The site on this gamma-butyrobetaine hydroxylase-like N-terminal domain-containing protein, from Pseudomonadota, poses a problem of mixed chemistry. Its strands and loops set greasy side chains right beside polar and charged ones, so a binder has to cover the first kind without paying too much to strip water from the second. The candidate is a 90-residue minibinder. All structures and outcomes here come from computation, and none is measured.

Target sequence: MIPENIILSENKKELTLEYGATKSVMSAEFLRVNSPSAEVKGHSPAQKKTVSGKRAVSINSIELVGNYAIKLIFDDGHATGIYTWQYLKELFNGKDKIWKEYITELRKKGLNRD

Starting binder: MKPIIIPLHPDLGITFTALESREERSPRGERILLRRMIATVTEDGREYEIEVLLRVLARRRREVLRREARRIKAAARRSRPGAVLEITEN

Predicted starting complex, target first:
């Protein structure tokens, strides 16, 4: 399930995946805090990190990784997340729930998006 | 500052980046896509580029680029600085 277009908004804070008539829009912040890199997800659930302070993050550039993924290079220097088409679809399908859980986790830990 | 558009055309062996993209309406009301793109082709460990000017019905973009893939690759391999390939559907 490969998008027809990947579009990074003018301000570089929104990524759109176009699948025919369907569009999936996700913020740079959402993608950043859910990066699949080992630095965010760790190697086990216990190692998963709550990334905070990313309200203002933007995507500097996008690299194609073979035919199966993209790598997002963020303006905070994070460049190690490789997002498969499947993972991008999973993120968008669960976007509202994942975001709500993230905000709850921030509050629980005394962290914020700033 | 313009949006960055990466049109994905898997299995063509060509990576596209749109430098400019806009739409017009035909006299019959159909969407016409106009794009200025860099097409990058990697063959035998070498990387070739050519600028592509595309004018097609938006609904036929994938079909047209699949049809023209060999022509784009050949033009990229022979390109000189400033070379442009025009792909227009009429």
């Amino acid at each position: 399930m490969i998008p027809e277009n990947i579009i990074l908004s003018e301000n570089k804070k929104e990524l759109t995946l176009e699948y025919g008539a369907t569009k999936s829009v996700m913020s740079a912040e959402f993608l950043r805090v859910n990066s699949p890199s080992a630095e965010v997800k760790g190697h086990s659930p216990a190692q998963k990190k709550t990334v905070s302070g990313k309200r203002a993050v933007s995507i500097n550039s996008i690299e194609l990784v073979g035919n199966y993924a993209i790598k997002l290079i963020f303006d905070d220097g994070h460049a190690t997340g490789i997002y498969t088409w499947q993972y991008l679809k999973e993120l968008f399908n669960g976007k509202d729930k994942i975001w709500k859980e993230y905000i709850t986790e921030l509050r629980k830990k005394g962290l914020n998006r700033d | 500052m313009k949006p960055i558009i990466i049109p994905l055309h898997p299995d063509l062996g060509i990576t596209f980046t749109a430098l400019e993209s806009r739409e017009e309406r035909s006299p019959r009301g159909e969407r016409i896509l106009l794009r200025r793109m860099i097409a990058t082709v990697t063959e035998d460990g070498r990387e070739y580029e050519i600028e592509v000017l595309l004018r097609v019905l938006a609904r036929r973009r994938r079909e047209v680029l699949r049809r023209e893939a060999r022509r784009i690759k050949a033009a990229a391999r022979r390109s000189r600085p400033g070379a442009v390939l025009e792909i227009t559907e009429n």

The starting binder has no reliably modelled position on the target. Each step changes the best design so far and is judged against it.

Step 1. For the Ile6Met + Arg35Lys variant, predicted binding to the target deteriorates. The substitutions put a flexible side chain in place of a branched one in the binder's first strand and exchange one positive group for another in its third. Neither design docks convincingly, so contacts cannot explain the loss, and neither substitution can be blamed alone. Both are dropped.

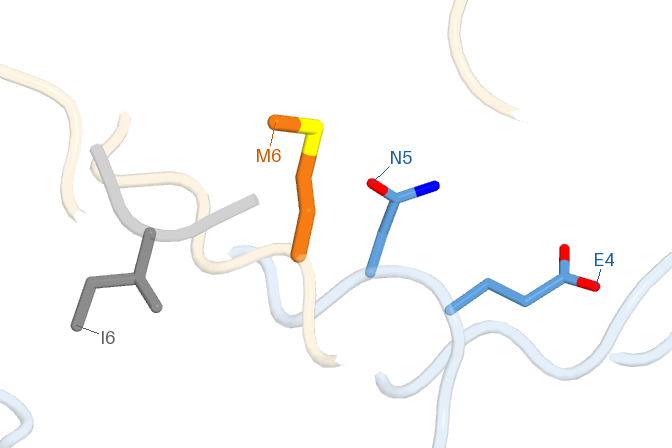
Ile6Met near target Glu4 and Asn5, with the old binder laid onto the new pose, the old side chain in gray, the new one in orange and target residues in blue. Only one of the repeated predictions is pictured each time, with dashes for its possible hydrogen bonds; the text counts only contacts that most of the models share.

Step 2. The Ile6Tyr variant brings no predicted gain and no loss. The same first-strand position now carries an aromatic ring with a hydroxyl, but the binder's placement remains too uncertain to assign it a partner. The starting design stays.

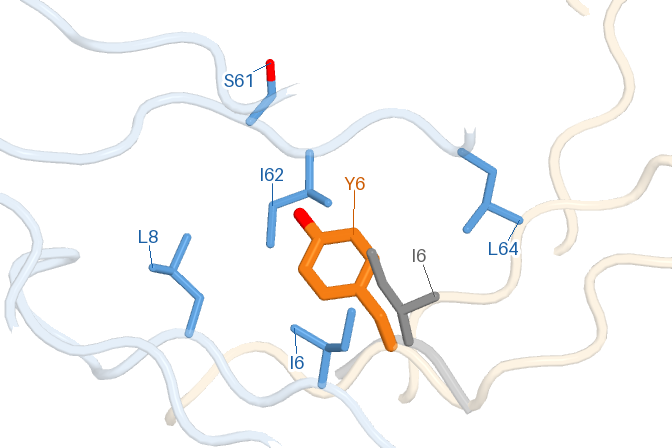
Ile6Tyr with target Ile6, Leu8, Ser61, Ile62 and Leu64.

Step 3 is Leu8Val, and computed affinity is roughly maintained. This variant does settle into a defined pose. Its valine, in the first strand, lies against target Pro3, Glu4, Asn5, Ile6 and Trp85, and its backbone hydrogen-bonds to that of Glu4. The arrangement suggests strand pairing, but with no overall advantage the substitution is not carried forward.

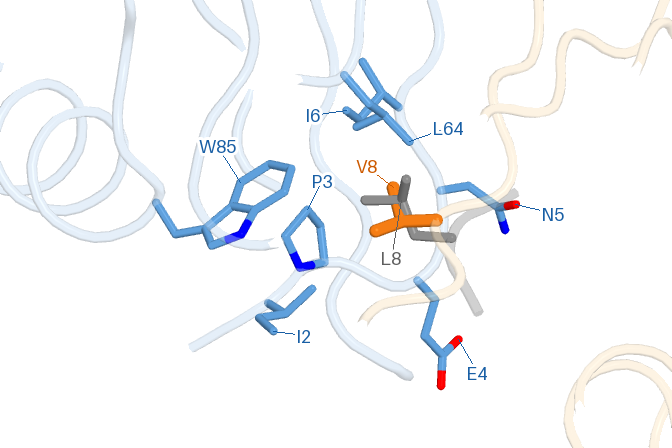
Leu8Val among target Ile2, Pro3, Glu4, Asn5, Ile6, Leu64 and Trp85.

Step 4. If we introduce Arg61Thr + Glu68Asn, we see tighter predicted binding. Two charged residues in the binder's first helix become smaller and neutral, and the binder gains a defined position, although neither new residue keeps a lasting contact with the target. The benefit is presumably indirect, perhaps through how the helix sits, and cannot be divided between them. The pair enters the best design so far.

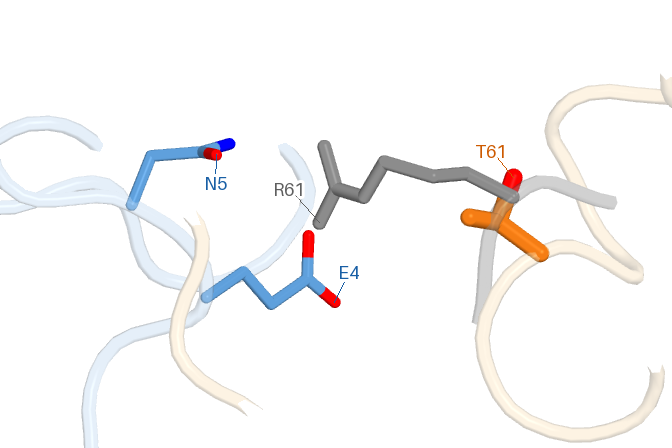
Arg61Thr with target Glu4 and Asn5.

Step 5. Under Pro7His, modelled binding is severely impaired. The proline, in the binder's first strand, only grazes target Glu4 and Asn5, yet with histidine there the binder can no longer be placed reliably. Such faint contacts do not explain so large a loss. Proline stays.

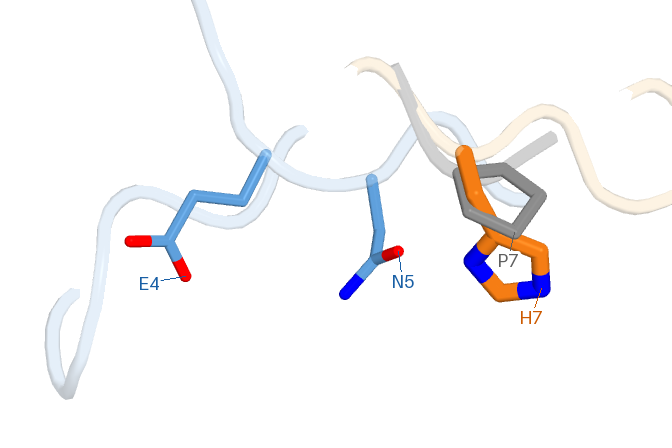
Pro7His beside target Glu4 and Asn5.

Step 6. For the Met1Asp variant, binding is predicted to persist about unchanged. The binder's first residue lies in a loop and just brushes target Glu10, whether as a hydrophobic methionine or an acidic aspartate. Side-chain chemistry probably matters little in so loose a contact. Methionine is retained.

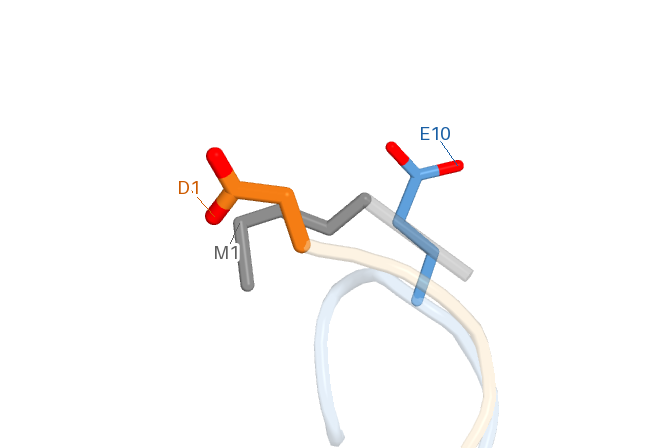
Met1Asp near target Glu10.

Step 7. The Pro3Glu variant is a keeper, predicted to bind the target better. In the loop leading into the binder's first strand, proline rests against target Ser9 and Glu10, whereas glutamate lies against target Ile7. Its methylene groups may cover some of that hydrophobic side chain while the carboxylate stays in water, though the shift in contacts does not establish the cause. This becomes the best design so far.

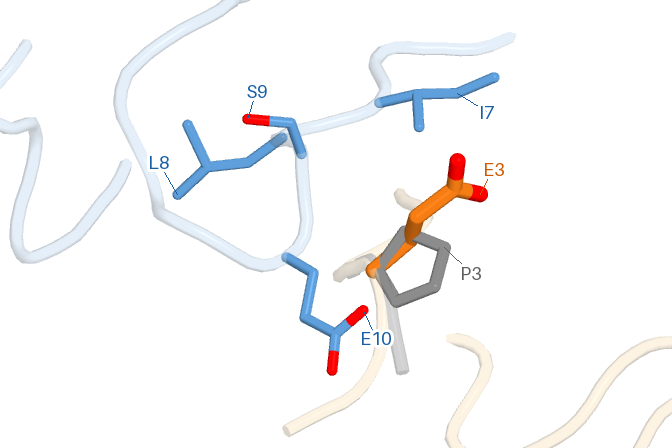
Pro3Glu with target Ile7, Leu8, Ser9 and Glu10.

Step 8 is Leu8Tyr + Arg35Ala, and computed affinity worsens greatly. Binder Leu8 sits among target Ile2, Pro3, Ile6, Leu64 and Trp85 and pairs its backbone with that of Glu4, while binder Arg35, in the third strand, hardly reaches target Asn5. The variant has no dependable pose. Tyrosine may be too large and polar for that hydrophobic cluster, but the loss of arginine could also contribute. Neither substitution is kept.

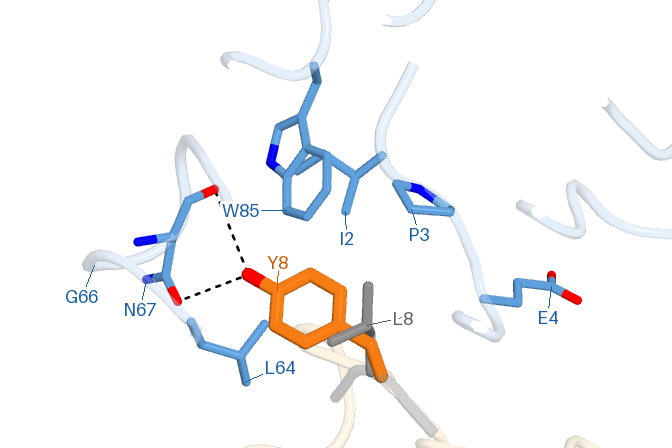
Leu8Tyr among target Ile2, Pro3, Glu4, Leu64, Asn67 and Trp85.

Step 9. If we introduce Pro7Glu, the prediction is much tighter binding. Where proline only skims target Glu4 and Asn5, glutamate packs against Asn5. Elsewhere, binder Arg62 comes to lie against target Glu4, and binder Leu8 gives up its contact with target Ile2. Removing proline may let the strand take a more regular shape, but histidine also removes it and fares badly, so something particular to glutamate seems to matter. The substitution is carried forward.

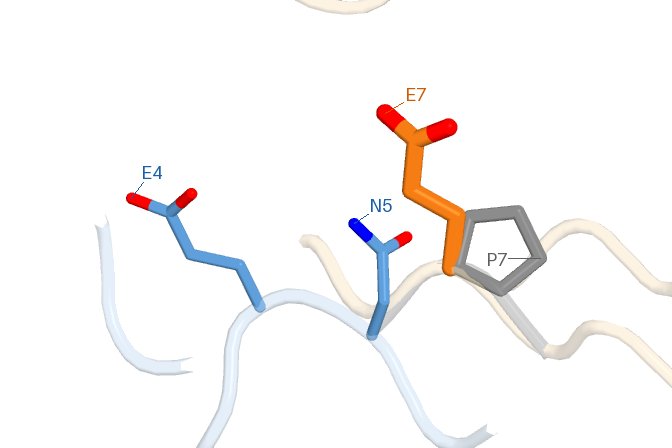
Pro7Glu beside target Glu4 and Asn5.

Step 10. Under Glu3Pro, predicted binding is essentially preserved. Binder Glu3, which by now rests on target Ser9, gives way to a proline touching target Glu10, and binder Lys2 gains a backbone hydrogen bond to target Lys12. Glutamate's earlier advantage over proline thus appears to depend on context, fading once binder Glu7 is present. With nothing gained by reverting, Glu3 stays.

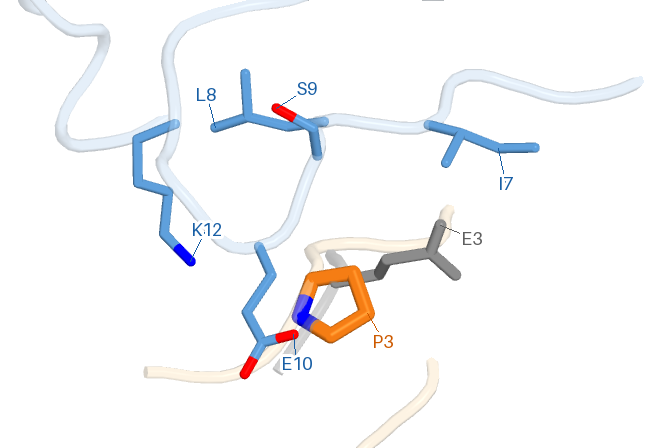
Glu3Pro with target Ile7, Leu8, Ser9, Glu10 and Lys12.

Step 11. For the Thr15Ser + Arg62Met variant, expected binding deteriorates sharply. Thr15, in the binder's second strand, contacts target Leu64, and Arg62, in its first helix, lies against target Glu4 and forms a salt bridge with it. Serine lacks threonine's methyl group, methionine lacks arginine's charge, and the variant no longer docks convincingly. Either loss could be responsible, and both substitutions are discarded.

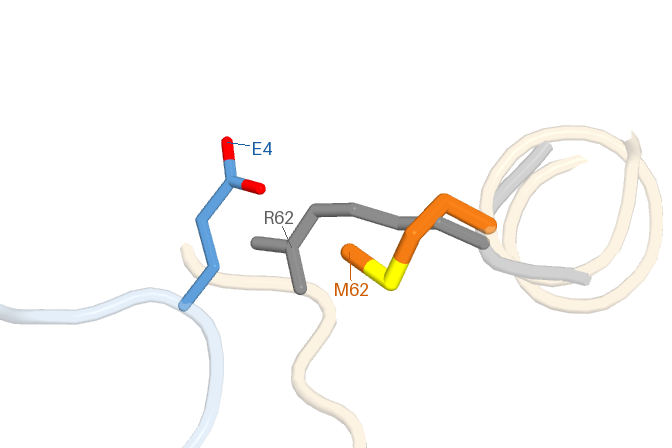
Arg62Met near target Glu4, with the variant laid onto the earlier design's pose.

Step 12. The Pro81Glu variant shows neither gain nor loss in predicted binding. This binder loop position makes no sustained contact with the target as either residue, which probably explains why added charge and backbone freedom count for so little. The best design so far is unchanged.

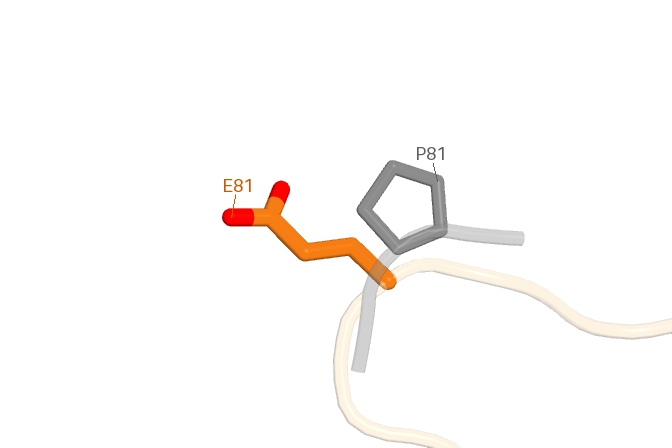
Pro81Glu, with no target residue close enough to be drawn.

Step 13 is Glu3Arg, and computed affinity falls steeply. Arginine keeps the glutamate's contact with target Ser9 and adds one with target Glu10. A positive side chain beside that acid looks attractive, but no salt bridge appears. The contacts do not account for the drop, which may reflect the extra bulk or the reversed charge. Glutamate is retained.

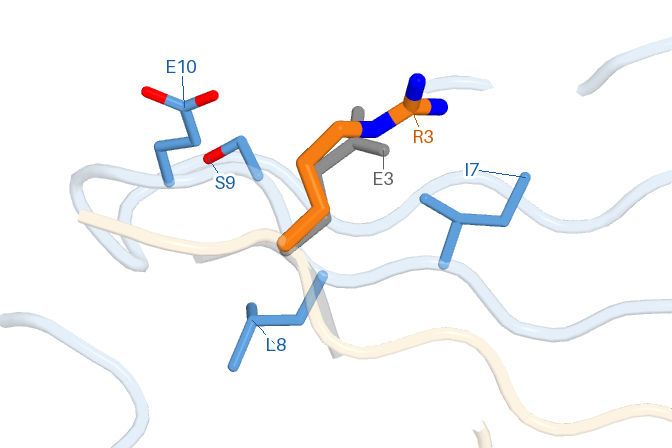
Glu3Arg with target Ile7, Leu8, Ser9 and Glu10.

Step 14. If we introduce Glu7Asn, we see far looser modelled binding. Glutamate lies against target Asn5, while the shorter, neutral asparagine leaves the binder without a trustworthy placement. Together with the histidine result, this argues that freeing the backbone from proline is not enough, and that glutamate's reach, its charge or both are important. Binder Glu7 stays.

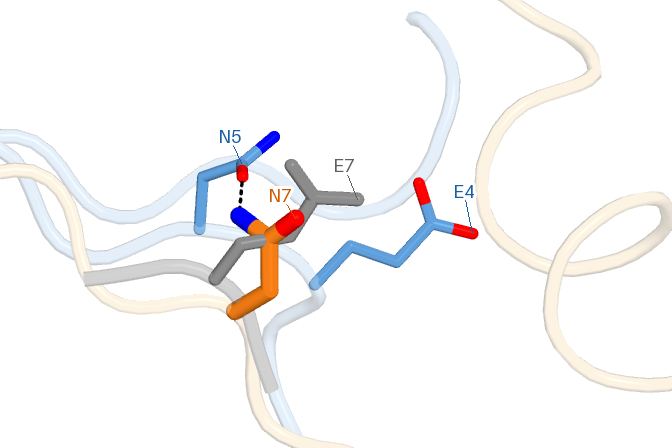
Glu7Asn beside target Glu4 and Asn5.

Step 15. Under Leu8Ser, predicted binding is heavily impaired. Binder Leu8 nestles against target Pro3, Ile6, Leu64 and Trp85, and with serine the defined pose is lost. Serine could in principle make the same backbone hydrogen bond to target Glu4, so the likely deficit is hydrophobic packing. That reading fits the tolerance of valine, although valine was tested in the starting design. Leucine is kept.

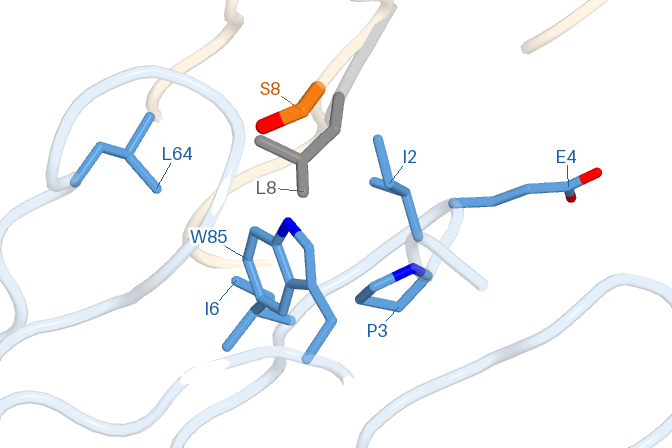
Leu8Ser among target Ile2, Pro3, Glu4, Ile6, Leu64 and Trp85, with the variant laid onto the earlier design's pose.

Step 16. For the Ile5Met variant, binding is predicted to weaken. Isoleucine, in the binder's first strand, lies against target Ile7, and methionine keeps that contact while also reaching target Asn5. The wider reach does not pay, possibly because a beta-branched residue holds a strand in shape better and has less freedom to lose on binding. Isoleucine stays.

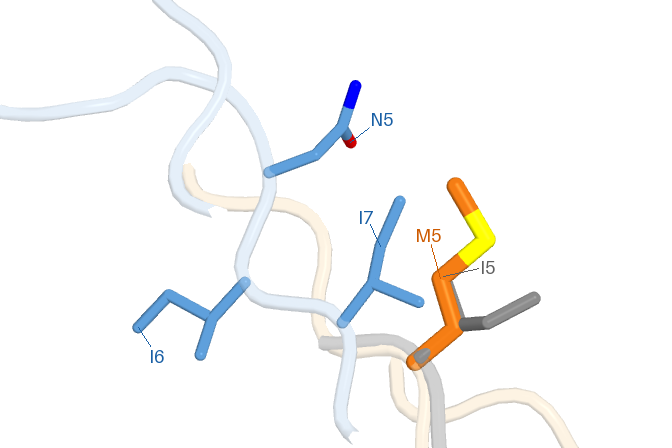
Ile5Met with target Asn5, Ile6 and Ile7.

Step 17. The Pro10Ser variant is one to drop, as it is expected to bind the target worse. Proline, in the loop after the binder's first strand, sits against target Ile2, which serine scarcely touches. The ring probably offers a better nonpolar partner than a small hydroxyl side chain does, and it may also steady the loop.

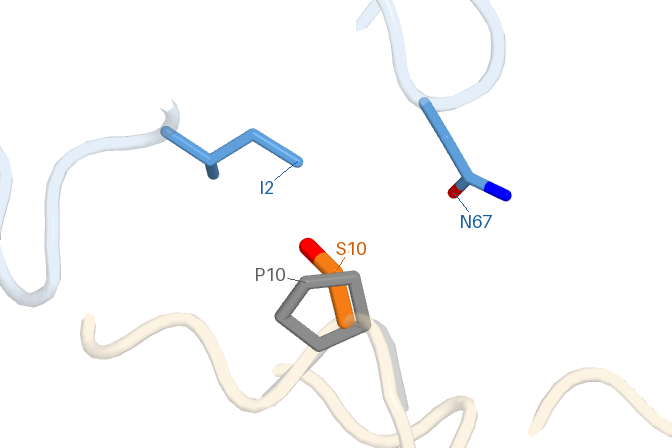
Pro10Ser near target Ile2 and Asn67.

Step 18 is Arg62Pro, and computed affinity is much reduced. The arginine's packing and salt bridge with target Glu4 disappear, proline makes no stable contact in their place, and binder Glu7 loses its hold on target Asn5. This supports a role for the salt bridge, as the variant containing methionine here also suggests. Proline can disrupt a helix, however, so the charge may not be the whole cause. Arginine is retained.

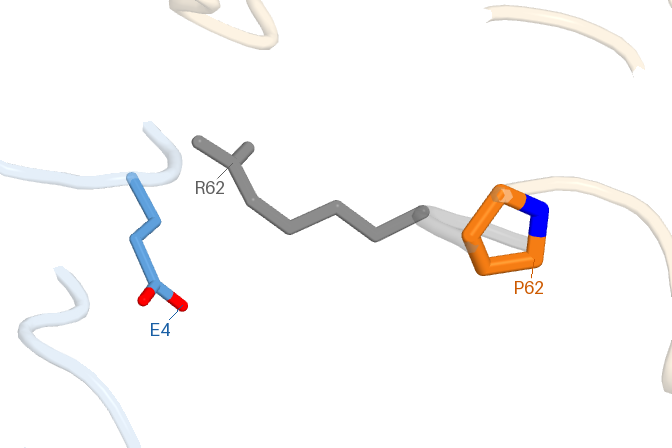
Arg62Pro near target Glu4.

Step 19. If we introduce Glu3Tyr, the prediction is much looser binding. Like arginine, tyrosine touches target Ser9 and Glu10, where glutamate rests on Ser9 alone. Contact with Glu10 is unlikely to be the fault in itself, since proline makes it without penalty. A reading that fits all of these variants is that this loop position accommodates bulky side chains poorly. The substitution is dropped.

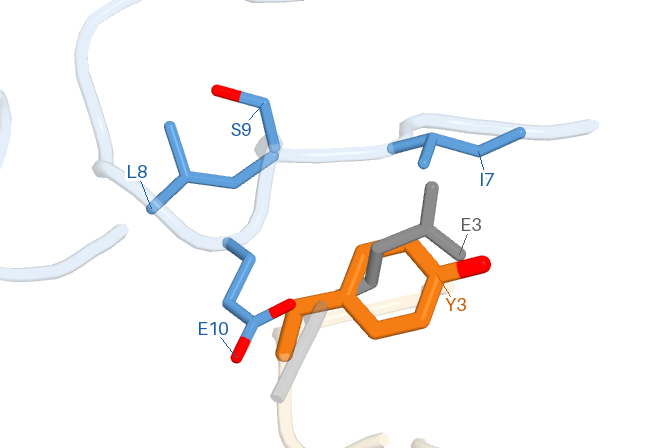
Glu3Tyr with target Ile7, Leu8, Ser9 and Glu10.

The best design overall is the one from step 9, carrying Pro3Glu + Pro7Glu + Arg61Thr + Glu68Asn. It is predicted to bind far better than the start, and its interface is modelled with confidence.

Final binder: MKEIIIELHPDLGITFTALESREERSPRGERILLRRMIATVTEDGREYEIEVLLRVLARRTREVLRRNARRIKAAARRSRPGAVLEITEN

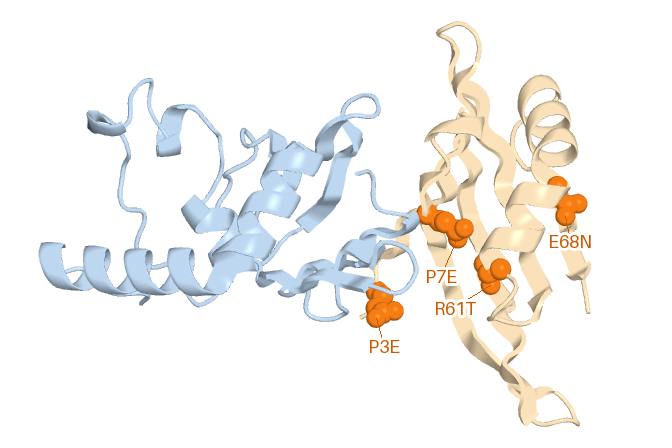
The whole final complex, with the target in pale blue, the binder in pale orange and the side chains that differ from the start as orange spheres.

The predictions favor a binder that lays a strand alongside the target's N-terminal strand, with the backbones of binder Ile4, Ile6 and Leu8 hydrogen-bonded to those of target Leu8, Ile6 and Glu4, respectively. Nonpolar packing surrounds this pairing. Binder position 8 calls for an aliphatic side chain such as leucine against target Pro3, Ile6, Leu64 and Trp85. Isoleucine is preferred to methionine at binder position 5, against target Ile7, and proline to serine at binder position 10, against target Ile2. Binder Ile4, Ile6 and Thr15 also cover target Leu8, Ile62 and Leu64, respectively, though their individual worth in this pose is untested.

On the polar side, the predictions favor glutamate at binder position 7, against target Asn5, and arginine at binder position 62, paired with target Glu4. Binder position 3 accepts glutamate or proline once Glu7 is in place. Binder Thr61 and Asn68 are best kept together despite making no steady contact, while binder positions 1 and 81 are indifferent to the acids tried there. The choices to avoid, by these predictions, are arginine or tyrosine at binder position 3, histidine or asparagine at 7, serine and probably tyrosine at 8, and proline at 62, along with, more tentatively, anything else that gives up the salt bridge to target Glu4.